Mutating an antibody Fv against UPF0235 protein H0W35_04040

Target, UPF0235 protein H0W35_04040 from Actinomycetes bacterium: MEGPSTRLRLRVSPGAPRSEIVGSHGEAWKVRVAAAPESGKANRAVADLLAATFEIPRARITIVNGKTSRDKTVVVEGLTSEVAGERLSVPAGAR

Starting Fv (each chain numbered sequentially; H: is heavy, L: is light, and target residues have no prefix): VH: QVQLVQSGAEVKKPGSSVKVSCKASGYTITDYPTHWVRQAPGQGLEWIGYIYADSGIFEYNQKFKDKATITADESTNTAYMELSSLRSEDTAVYYCARRSPALDYWGQGTLVTVSS VL: DIQMTQSPSTLSASVGDRVTITCSASSSKLPVHWYQQKPGKAPKLLIYTTNKLQSGVPARFSGSGSGTEFTLTISSLQPDDFATYYCHQNNIYQSTFGQGTKVEVK

Here is the predicted structure of the unmutated complex.
């Protein structure tokens, strides 16, 4: 199923009490994940956090750079960059 | 084929607890979040919470965060929801459902009846 | 918080009628999903992501959205379509259903 895709830059803080979108800084989004650092678990947790945020299957989320780095680049299929930014910017008070 | 099978109906006394199971087949529960939704008699659908089994990502409806505990066991491909300190107003049918991107597969529902 | 207001609460219709159910959402940025539920049964997904028809659902069902207003339409009501319908919105923090619309025999 081909459609729009978007590229996101992330700064990932592993080992947090819970996974969450922290906010943006410059061109990157800061995220925390509850998984251990530098493991396949951290990358999977990032993918799950984004899947939940974008309301899409995890399979549409690919880490294309930085698999062993806290600075990651992710491609998300099925969303425009405008929609992705809107979803990532949901205020904490919306909880 | 994707299927969610829930544990059977429960009759419980006020103050007790109940744990409802939701066994998935046809997919691995680590690949999709599992949601829990309740429906009191004659009422609409009310979201309780969700869990991503392997990453520990979860959220609860604020109404239920002190009532419900959602967990999962990857080795048995089963999600669970425990309700504590049961009261008569907790009487409802409880559903589990998989999200992708909407709730595309639902369990059959588990009736929990709380009566003295 | 996501808020969803569904109207009407009850709709009386005859076989062959065009039926439209509306859902007002607090967020125009999120897609809406639609479910059908019959007594004693689990909800069944009809429409996902505002306007996409779930596999196995008859083509007489369609969905649309404009701003904060979303609709489910049944182009020609069939006997199997008498049921209760729910709209649904989801984000990472919460999931919310509309109050439901019961479509019943006129």
């Amino acid at each position: 199923m081909e459609g729009p895709s978007t590229r996101l830059r992330l700064r990932v803080s592993p080992g947090a009490p819970r996974s969450e979108i922290v906010g943006s800084h410059g061109e990157a989004w800061k995220v925390r994940v509850a998984a251990a650092p530098e493991s396949g678990k951290a990358n999977r947790a990032v993918a799950d956090l984004l899947a939940a945020t974008f309301e899409i299957p995890r399979a549409r989320i690919t880490i294309v750079n930085g698999k062993t780095s806290r600075d990651k680049t992710v491609v998300v299929e099925g969303l425009t960059s405008e929609v992705a930014g809107e979803r990532l910017s949901v205020p904490a008070g919306a909880r | 084929q994707v299927q969610l099978v829930q544990s059977g109906a429960e009759v419980k006394k006020p103050g007790s607890s109940v744990k409802v199971s939701c066994k998935a087949s046809g997919y691995t529960i680590t690949d999709y979040p599992t949601h829990w939704v309740r429906q009191a008699p004659g009422q609409g659908l009310e979201w309780i919470g969700y869990i991503y089994a392997d990453s520990g990502i979860f959220e609860y409806n604020q109404k239920f965060k002190d009532k419900a505990t959602i967990t999962a066991d990857e080795s048995t491909n089963t999600a669970y929801m425990e309700l504590s300190s049961l009261r008569s107003e907790d009487t409802a049918v409880y559903y589990c459902a998989r999200r992708s991107p909407a709730l595309d597969y639902w369990g059959q529902g588990t009736l929990v009846t709380v009566s003295s | 918080d996501i808020q969803m207001t569904q109207s009407p609460s009850t709709l009386s219709a005859s076989v062959g009628d065009r039926v439209t159910i509306t859902c007002s959402a607090s967020s125009s940025k999120l897609p809406v999903h639609w479910y059908q539920q019959k007594p004693g049964k689990a909800p069944k997904l009809l429409i996902y992501t505002t306007n996409k028809l779930q596999s196995g659902v008859p083509a007489r069902f369609s969905g649309s959205g404009s701003g904060t207003e979303f609709t489910l339409t049944i182009s020609s009501l069939q006997p199997d379509d008498f049921a209760t319908y729910y709209c649904h919105q989801n984000n990472i923090y919460q999931s919310t259903f509309g109050q439901g619309t019961k479509v019943e025999v006129k």

All structures and binding outcomes here were computed, not measured.

Round 1. Re: H:Y52->F and H:S100->G, the binder was predicted to hold the target more tightly. H:F52 still lay against D48 and A52, giving up the tyrosine's hydrogen bond to the A52 backbone, while H:G100 only grazed E55. Elsewhere, H:D54 lost both a salt bridge to R44 and an unfavorable approach to D48. Neither mutation could be credited alone, and both entered the template, the best design so far.

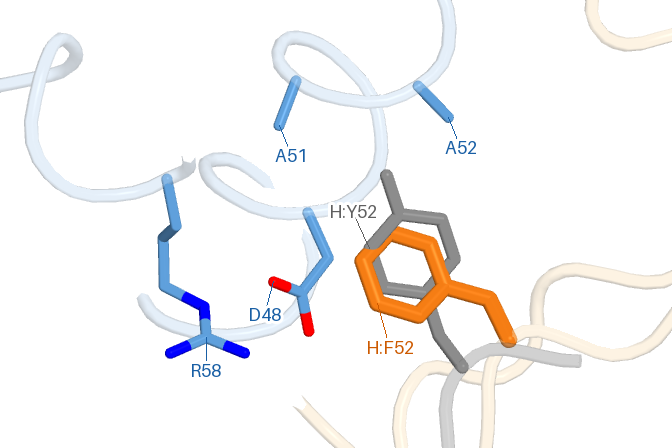
H:Y52->F beside D48, A51, A52 and R58, with the old side chain gray, the new one orange and target residues blue. These views use one predicted model apiece and draw its polar contacts as dashes; some don't hold up in repeat predictions, and the text doesn't count them.

Round 2. H:F52->L with H:P101->V seemed to diminish predicted affinity. Leucine kept the contact with D48 but no longer reached A52, and valine, like proline, only brushed E55. Light-chain contacts with R87 and V90 also shifted. A flat ring may have covered this helix better than a branched side chain. The template stayed.

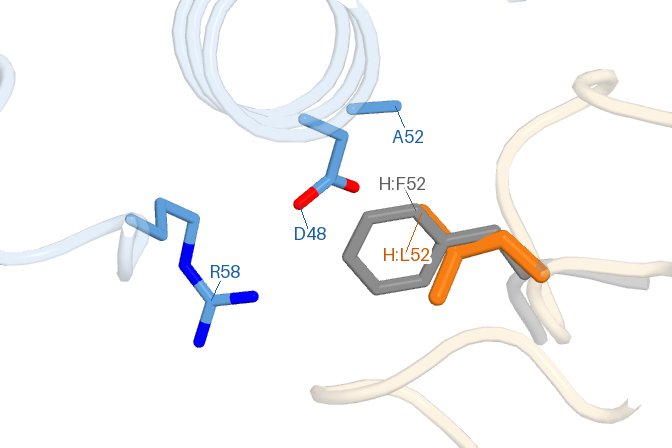
H:F52->L with target residues D48, A52 and R58.

Round 3. Against the target, H:F58->L and L:K29->Y made for an essentially unchanged binder in the prediction. H:F58 had rested on R18 and hydrogen-bonded to it through the backbone, whereas leucine made no lasting contact. L:Y29 leaned on V90, where lysine had touched E86. New contacts, including an H:D54 salt bridge to R58, may have offset the losses. Neither mutation was kept.

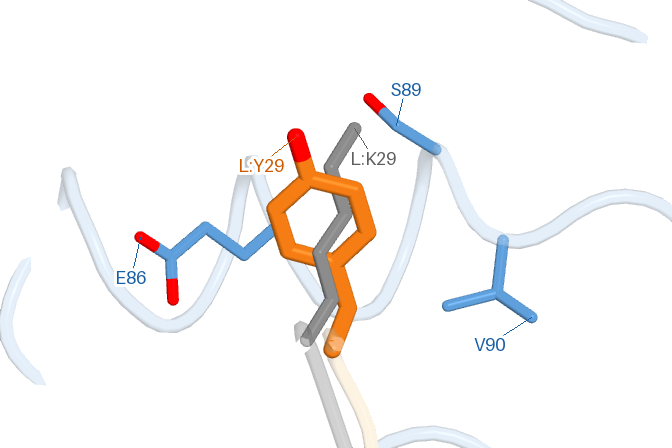
L:K29->Y near E86, S89 and V90.

Round 4. Incorporating H:G56->M and L:Y93->F was predicted to reduce affinity. Methionine preserved the backbone-to-backbone hydrogen bond with S19 and added no contact. L:F93 still sat against P91 and A92 but, lacking the hydroxyl, could not bond to the I21 backbone. That loss was a plausible cause, as was the loss of glycine's flexibility. Both mutations were dropped.

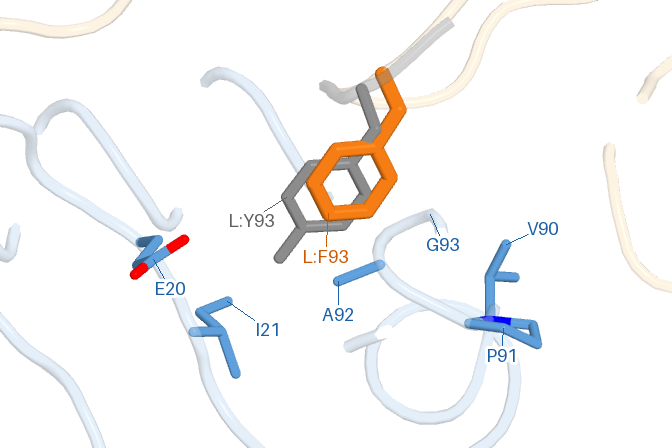
L:Y93->F among E20, I21, P91 and A92.

Round 5. With H:I57->L and H:F58->V, the binder was expected to bind more tightly. H:L57 touched D48 but not L49, where isoleucine had touched both, and H:V58 let go of R18. Nearby, H:F52 gained contact with A51 and H:S55 with R44. The loop may have settled better against the helix, though the mutated residues' own contacts did not explain the gain. This became the template.

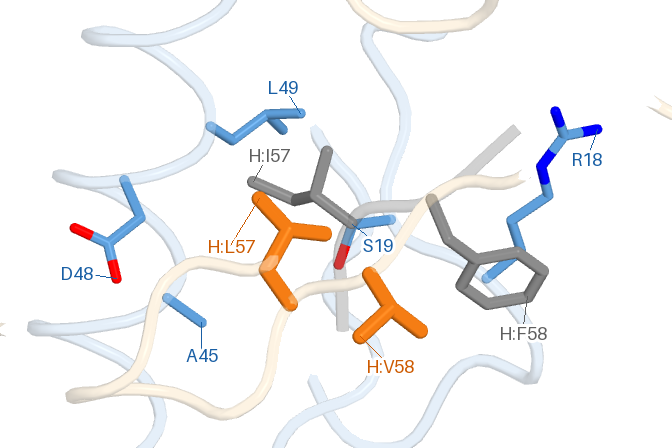
H:I57->L and H:F58->V with R18, S19, D48 and L49.

Round 6. Note: H:D54->S with H:R99->D was expected to weaken the complex greatly. In the template, H:D54 lay against R44, close to the like-charged D48, and H:R99 touched E55 and hydrogen-bonded to the A51 backbone. The variant could not be placed reliably, so repulsion between H:D99 and E55 was only an inference. The template was retained.

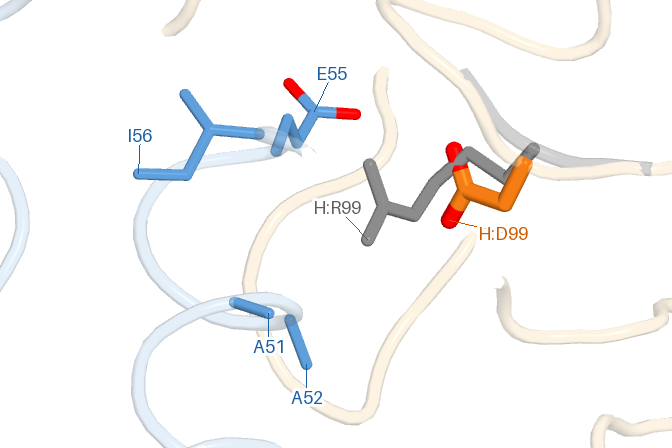
H:R99->D laid onto the earlier design's pose, near A51, A52, E55 and I56.

Round 7. Re: H:D54->L and H:E59->R, modelled binding was far looser. The binder adopted a different pose, in which H:L54 had no steady partner and H:R59 only skimmed A94 and R95. H:E59 had formed a salt bridge with R18, so reversing its charge probably worked against the old arrangement. Neither mutation went forward.

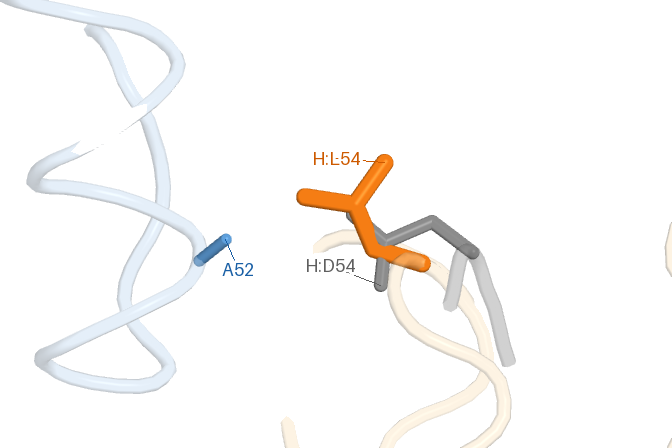
H:D54->L near A52, with the old binder laid onto the new pose.

Round 8. H:D54->S with H:R99->G seemed to enhance predicted affinity. Serine removed the negative charge beside D48 and lay against R58, hydrogen-bonding to it. Glycine gave up the arginine's contacts, but H:D31 gained a backbone-to-backbone bond with R58, H:F52 reached R58 too, and H:Y50 met A52. This design differed from round 6 only at H:99, so glycine was strongly favored over aspartate there. It became the template.

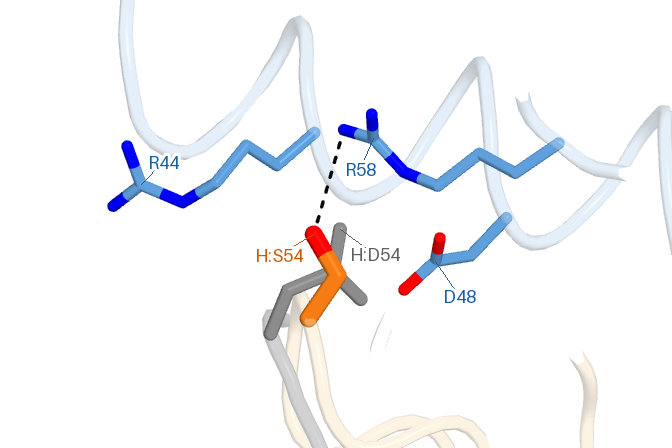
H:D54->S among R44, D48 and R58.

Round 9. Against the target, H:S55->R and L:Y93->D made for a much worse predicted binder. H:S55 had nestled against R44, A45 and D48, bonding to D48 through both side chain and backbone, while L:Y93 had covered R18, E20 and A92. The pose changed, sending H:R55 to A92 and L:D93 to target residue H25. Arginine was probably too large for the serine's niche. The pair was discarded.

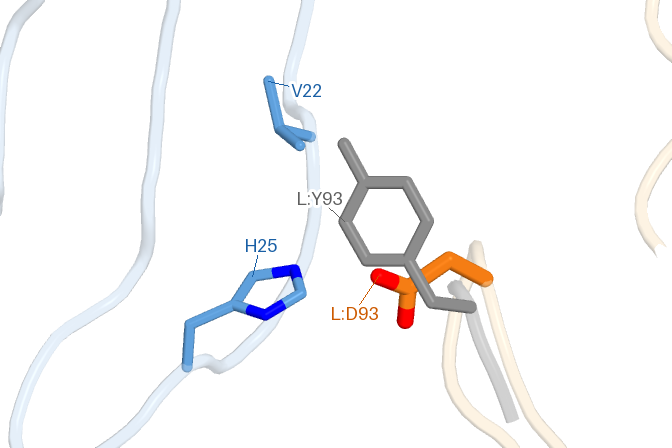
L:Y93->D near target residues V22 and H25, with the old binder laid onto the new pose.

Round 10. Incorporating H:T30->S and H:A102->G was predicted to leave affinity about the same. Serine, like threonine, only grazed R58. H:G102 made a backbone hydrogen bond to E55, which alanine had hardly touched, but that brought no evident benefit. The template stood.

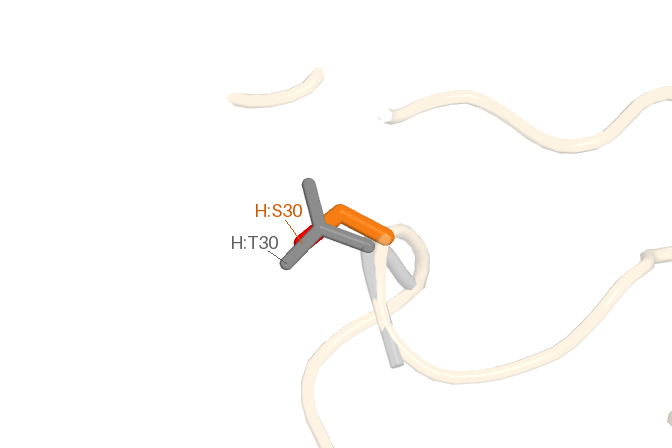
H:T30->S, with no target residue close enough to be drawn.

Round 11. With H:Y32->L and H:G100->T, the binder was expected to bind far less tightly. Leucine kept the tyrosine's contact with P57, and threonine now touched P57 as well. However, three gains of round 8 vanished: H:D31 and H:F52 with R58, and H:Y50 with A52. Added bulk at H:100 or the missing ring at H:32 may have shifted the heavy chain. Neither mutation was adopted.

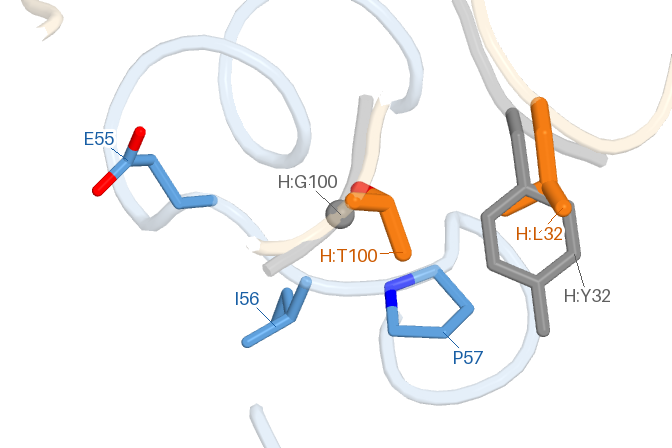
H:G100->T and H:Y32->L beside E55, I56 and P57.

Round 12. Note: H:G100->M with L:K29->S was expected to weaken the complex severely. Methionine spread over A51, A52, E55 and I56, yet the same three contacts disappeared as in round 11. L:S29 also lost the lysine's hydrogen bond to S89 and most of its contact with V90. The repeated pattern suggested that a larger residue at H:100 gained contacts at its neighbors' expense. The template stayed.

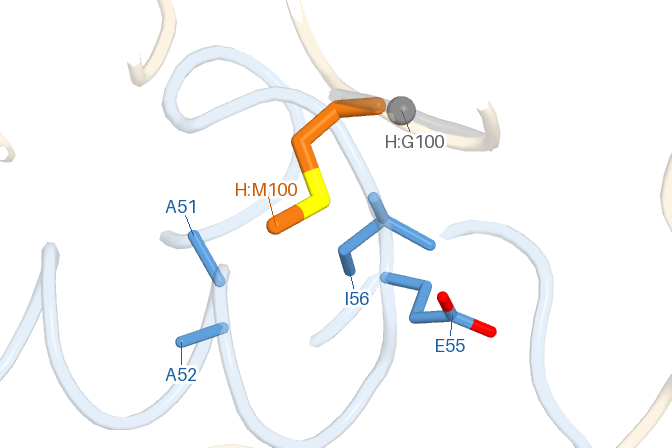
H:G100->M with A51, A52, E55 and I56.

Round 13. Re: H:S54->Y and H:E59->Q, the computed grip on the target was much looser. Tyrosine stretched across R44, A47, D48 and R58 but lacked the serine's hydrogen bond, and neutral glutamine could not keep the R18 salt bridge. H:Y50 slipped off A52 and H:F52 off R58. New bonds from H:T30 and H:D31 to R58 apparently did not compensate, and the pair was dropped.

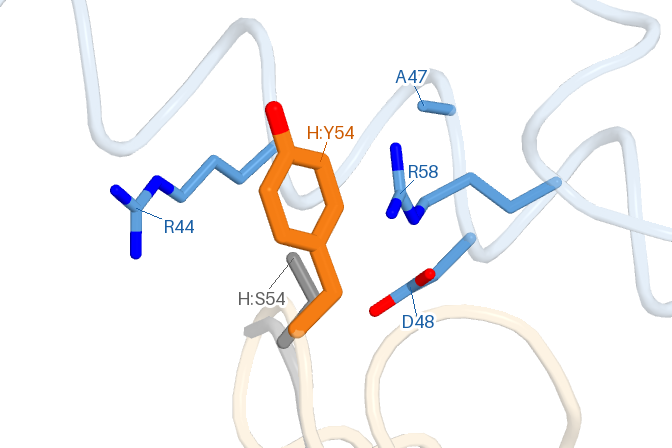
H:S54->Y among R44, A47, D48 and R58.

Round 14. H:Y50->K with H:L57->E seemed to diminish predicted affinity sharply. No trustworthy pose emerged. In the template, H:Y50 covered A52 and H:L57 rested on D48, so the mutations would presumably have set a charge against a nonpolar residue and an acid against another acid. Neither was kept.

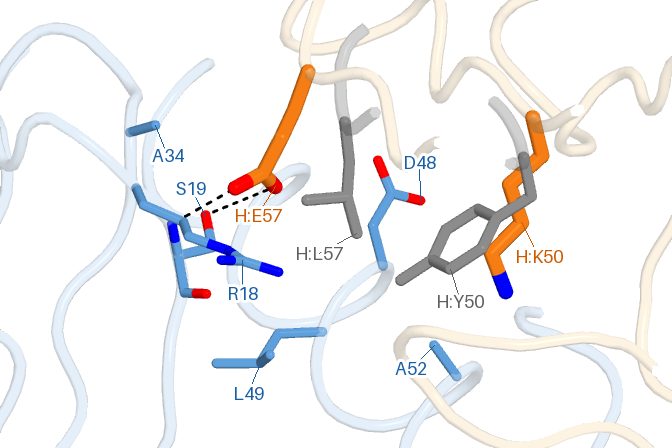
H:L57->E and H:Y50->K with R18, S19, D48, L49 and A52.

Round 15. Against the target, L:S27->K and L:Y93->D made for a binder predicted to be about equal to the template. L:K27 hydrogen-bonded to the P91 backbone, where serine had merely brushed V90. L:D93 traded the ring's packing for salt bridges with R18 and R95 and a bond to the G93 backbone. Losses by H:Y50 at A52, H:F52 at R58 and L:K29 at S89 may have cancelled these gains. The template stood, but the tolerance of L:D93 here cast suspicion on H:R55 in round 9.

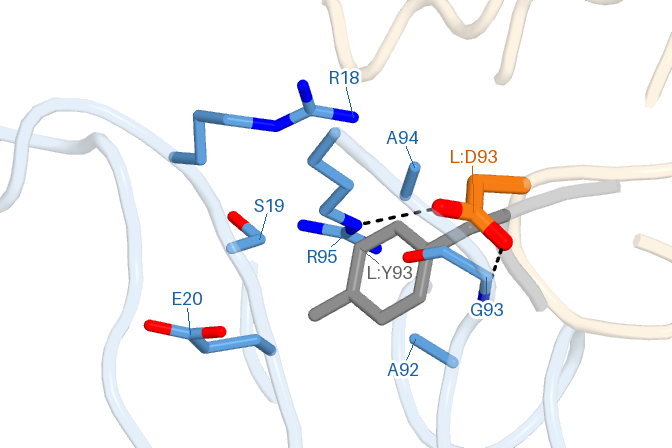
L:Y93->D near R18, E20, A92, G93 and R95.

Round 16. Incorporating H:S55->K and L:Y93->V was predicted to reduce affinity steeply. The binder's placement was too uncertain to assign contacts. As in round 9, a long, positive side chain replaced the serine bonded to D48, and it may have been crowded there or repelled by R44. Removing the L:Y93 ring from R18, E20 and A92 could also have contributed. Both mutations were set aside.

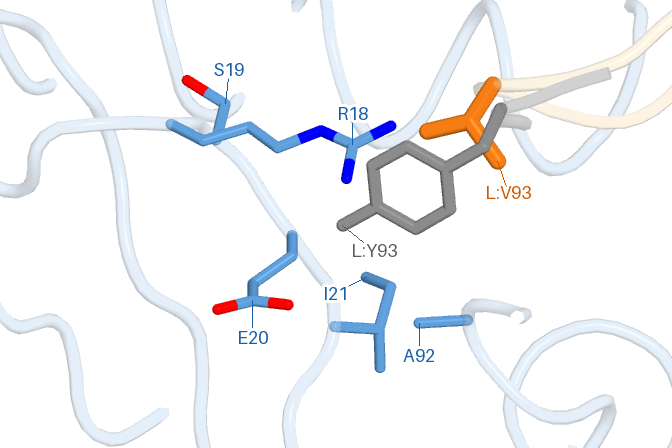
L:Y93->V laid onto the earlier design's pose, near R18, E20 and A92.

Round 17. With H:F52->Y and H:A102->R, the binder was expected to bind much less tightly. Tyrosine regained its hydrogen bond to the A52 backbone but lost contact with R58, which also lost its backbone bond to H:D31 and its packing with H:S54. H:R102 found no steady partner, although alanine had grazed E55. The poorer hold on R58 was a likely cause, not assignable to either mutation alone. The template remained.

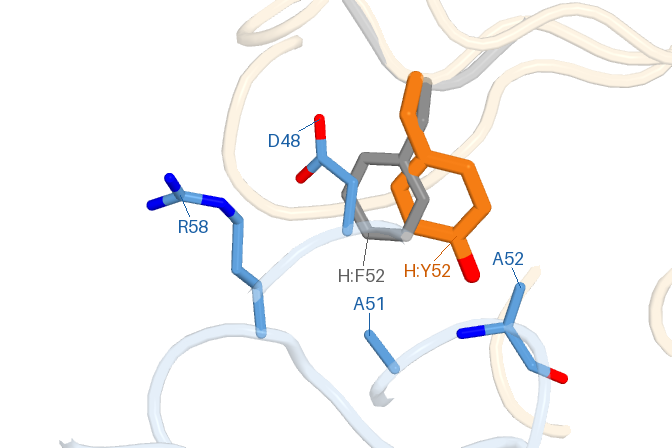
H:F52->Y beside D48, A51, A52 and R58.

Round 18. Note: H:E59->V with H:A102->E was expected to weaken the complex drastically. No dependable pose was found. Valine could not form the R18 salt bridge, and glutamate at H:102 would probably have faced the like-charged E55. Neither mutation was carried forward.

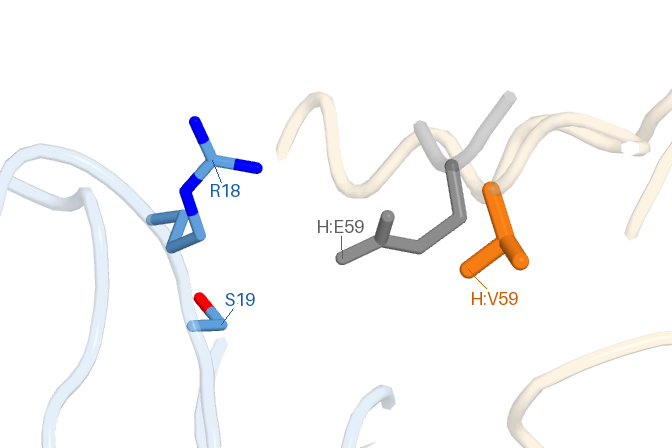
H:E59->V near R18 and S19.

The best design overall came from round 8 and was predicted to bind far better than the start, with a confidently modelled interface. It carried H:Y52->F, H:D54->S, H:I57->L, H:F58->V, H:R99->G and H:S100->G.

Final sequence: VH: QVQLVQSGAEVKKPGSSVKVSCKASGYTITDYPTHWVRQAPGQGLEWIGYIFASSGLVEYNQKFKDKATITADESTNTAYMELSSLRSEDTAVYYCARGGPALDYWGQGTLVTVSS VL: DIQMTQSPSTLSASVGDRVTITCSASSSKLPVHWYQQKPGKAPKLLIYTTNKLQSGVPARFSGSGSGTEFTLTISSLQPDDFATYYCHQNNIYQSTFGQGTKVEVK

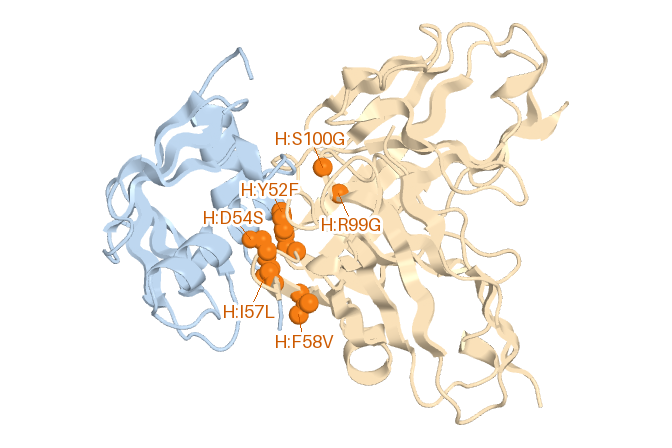
The whole final complex, with the target pale blue, the binder pale orange and side chains that differ from the start as orange spheres.

Since mutations came in pairs, most single-position preferences remained inferences. The predictions favored a second heavy-chain loop fitted closely to the target from R44 to R58: aromatic H:Y50 and H:F52 over A52, small hydrogen-bonding serines at H:54 and H:55 for R58 and D48, leucine at H:57 against D48, and an acid at H:59 for R18. H:D31 and H:Y32 added holds on R58 and P57, and glycine was preferred at H:99 and H:100. In the light chain, L:K29, L:L30 and L:P31 met R87, S89 and V90, L:H33 and L:N90 hydrogen-bonded to E55, and nonpolar L:I92 covered L:Y93's neighboring patch of L49, A52 and T53. L:93 accepted tyrosine or, alongside L:K27, aspartate.

The predictions disfavored designs with long, positive residues at H:55, bulk at H:54 or H:100, acids facing D48 or E55, or no acid at H:59. Extra contacts at one position did not improve predicted binding when they came with a weaker hold on A52 and R58.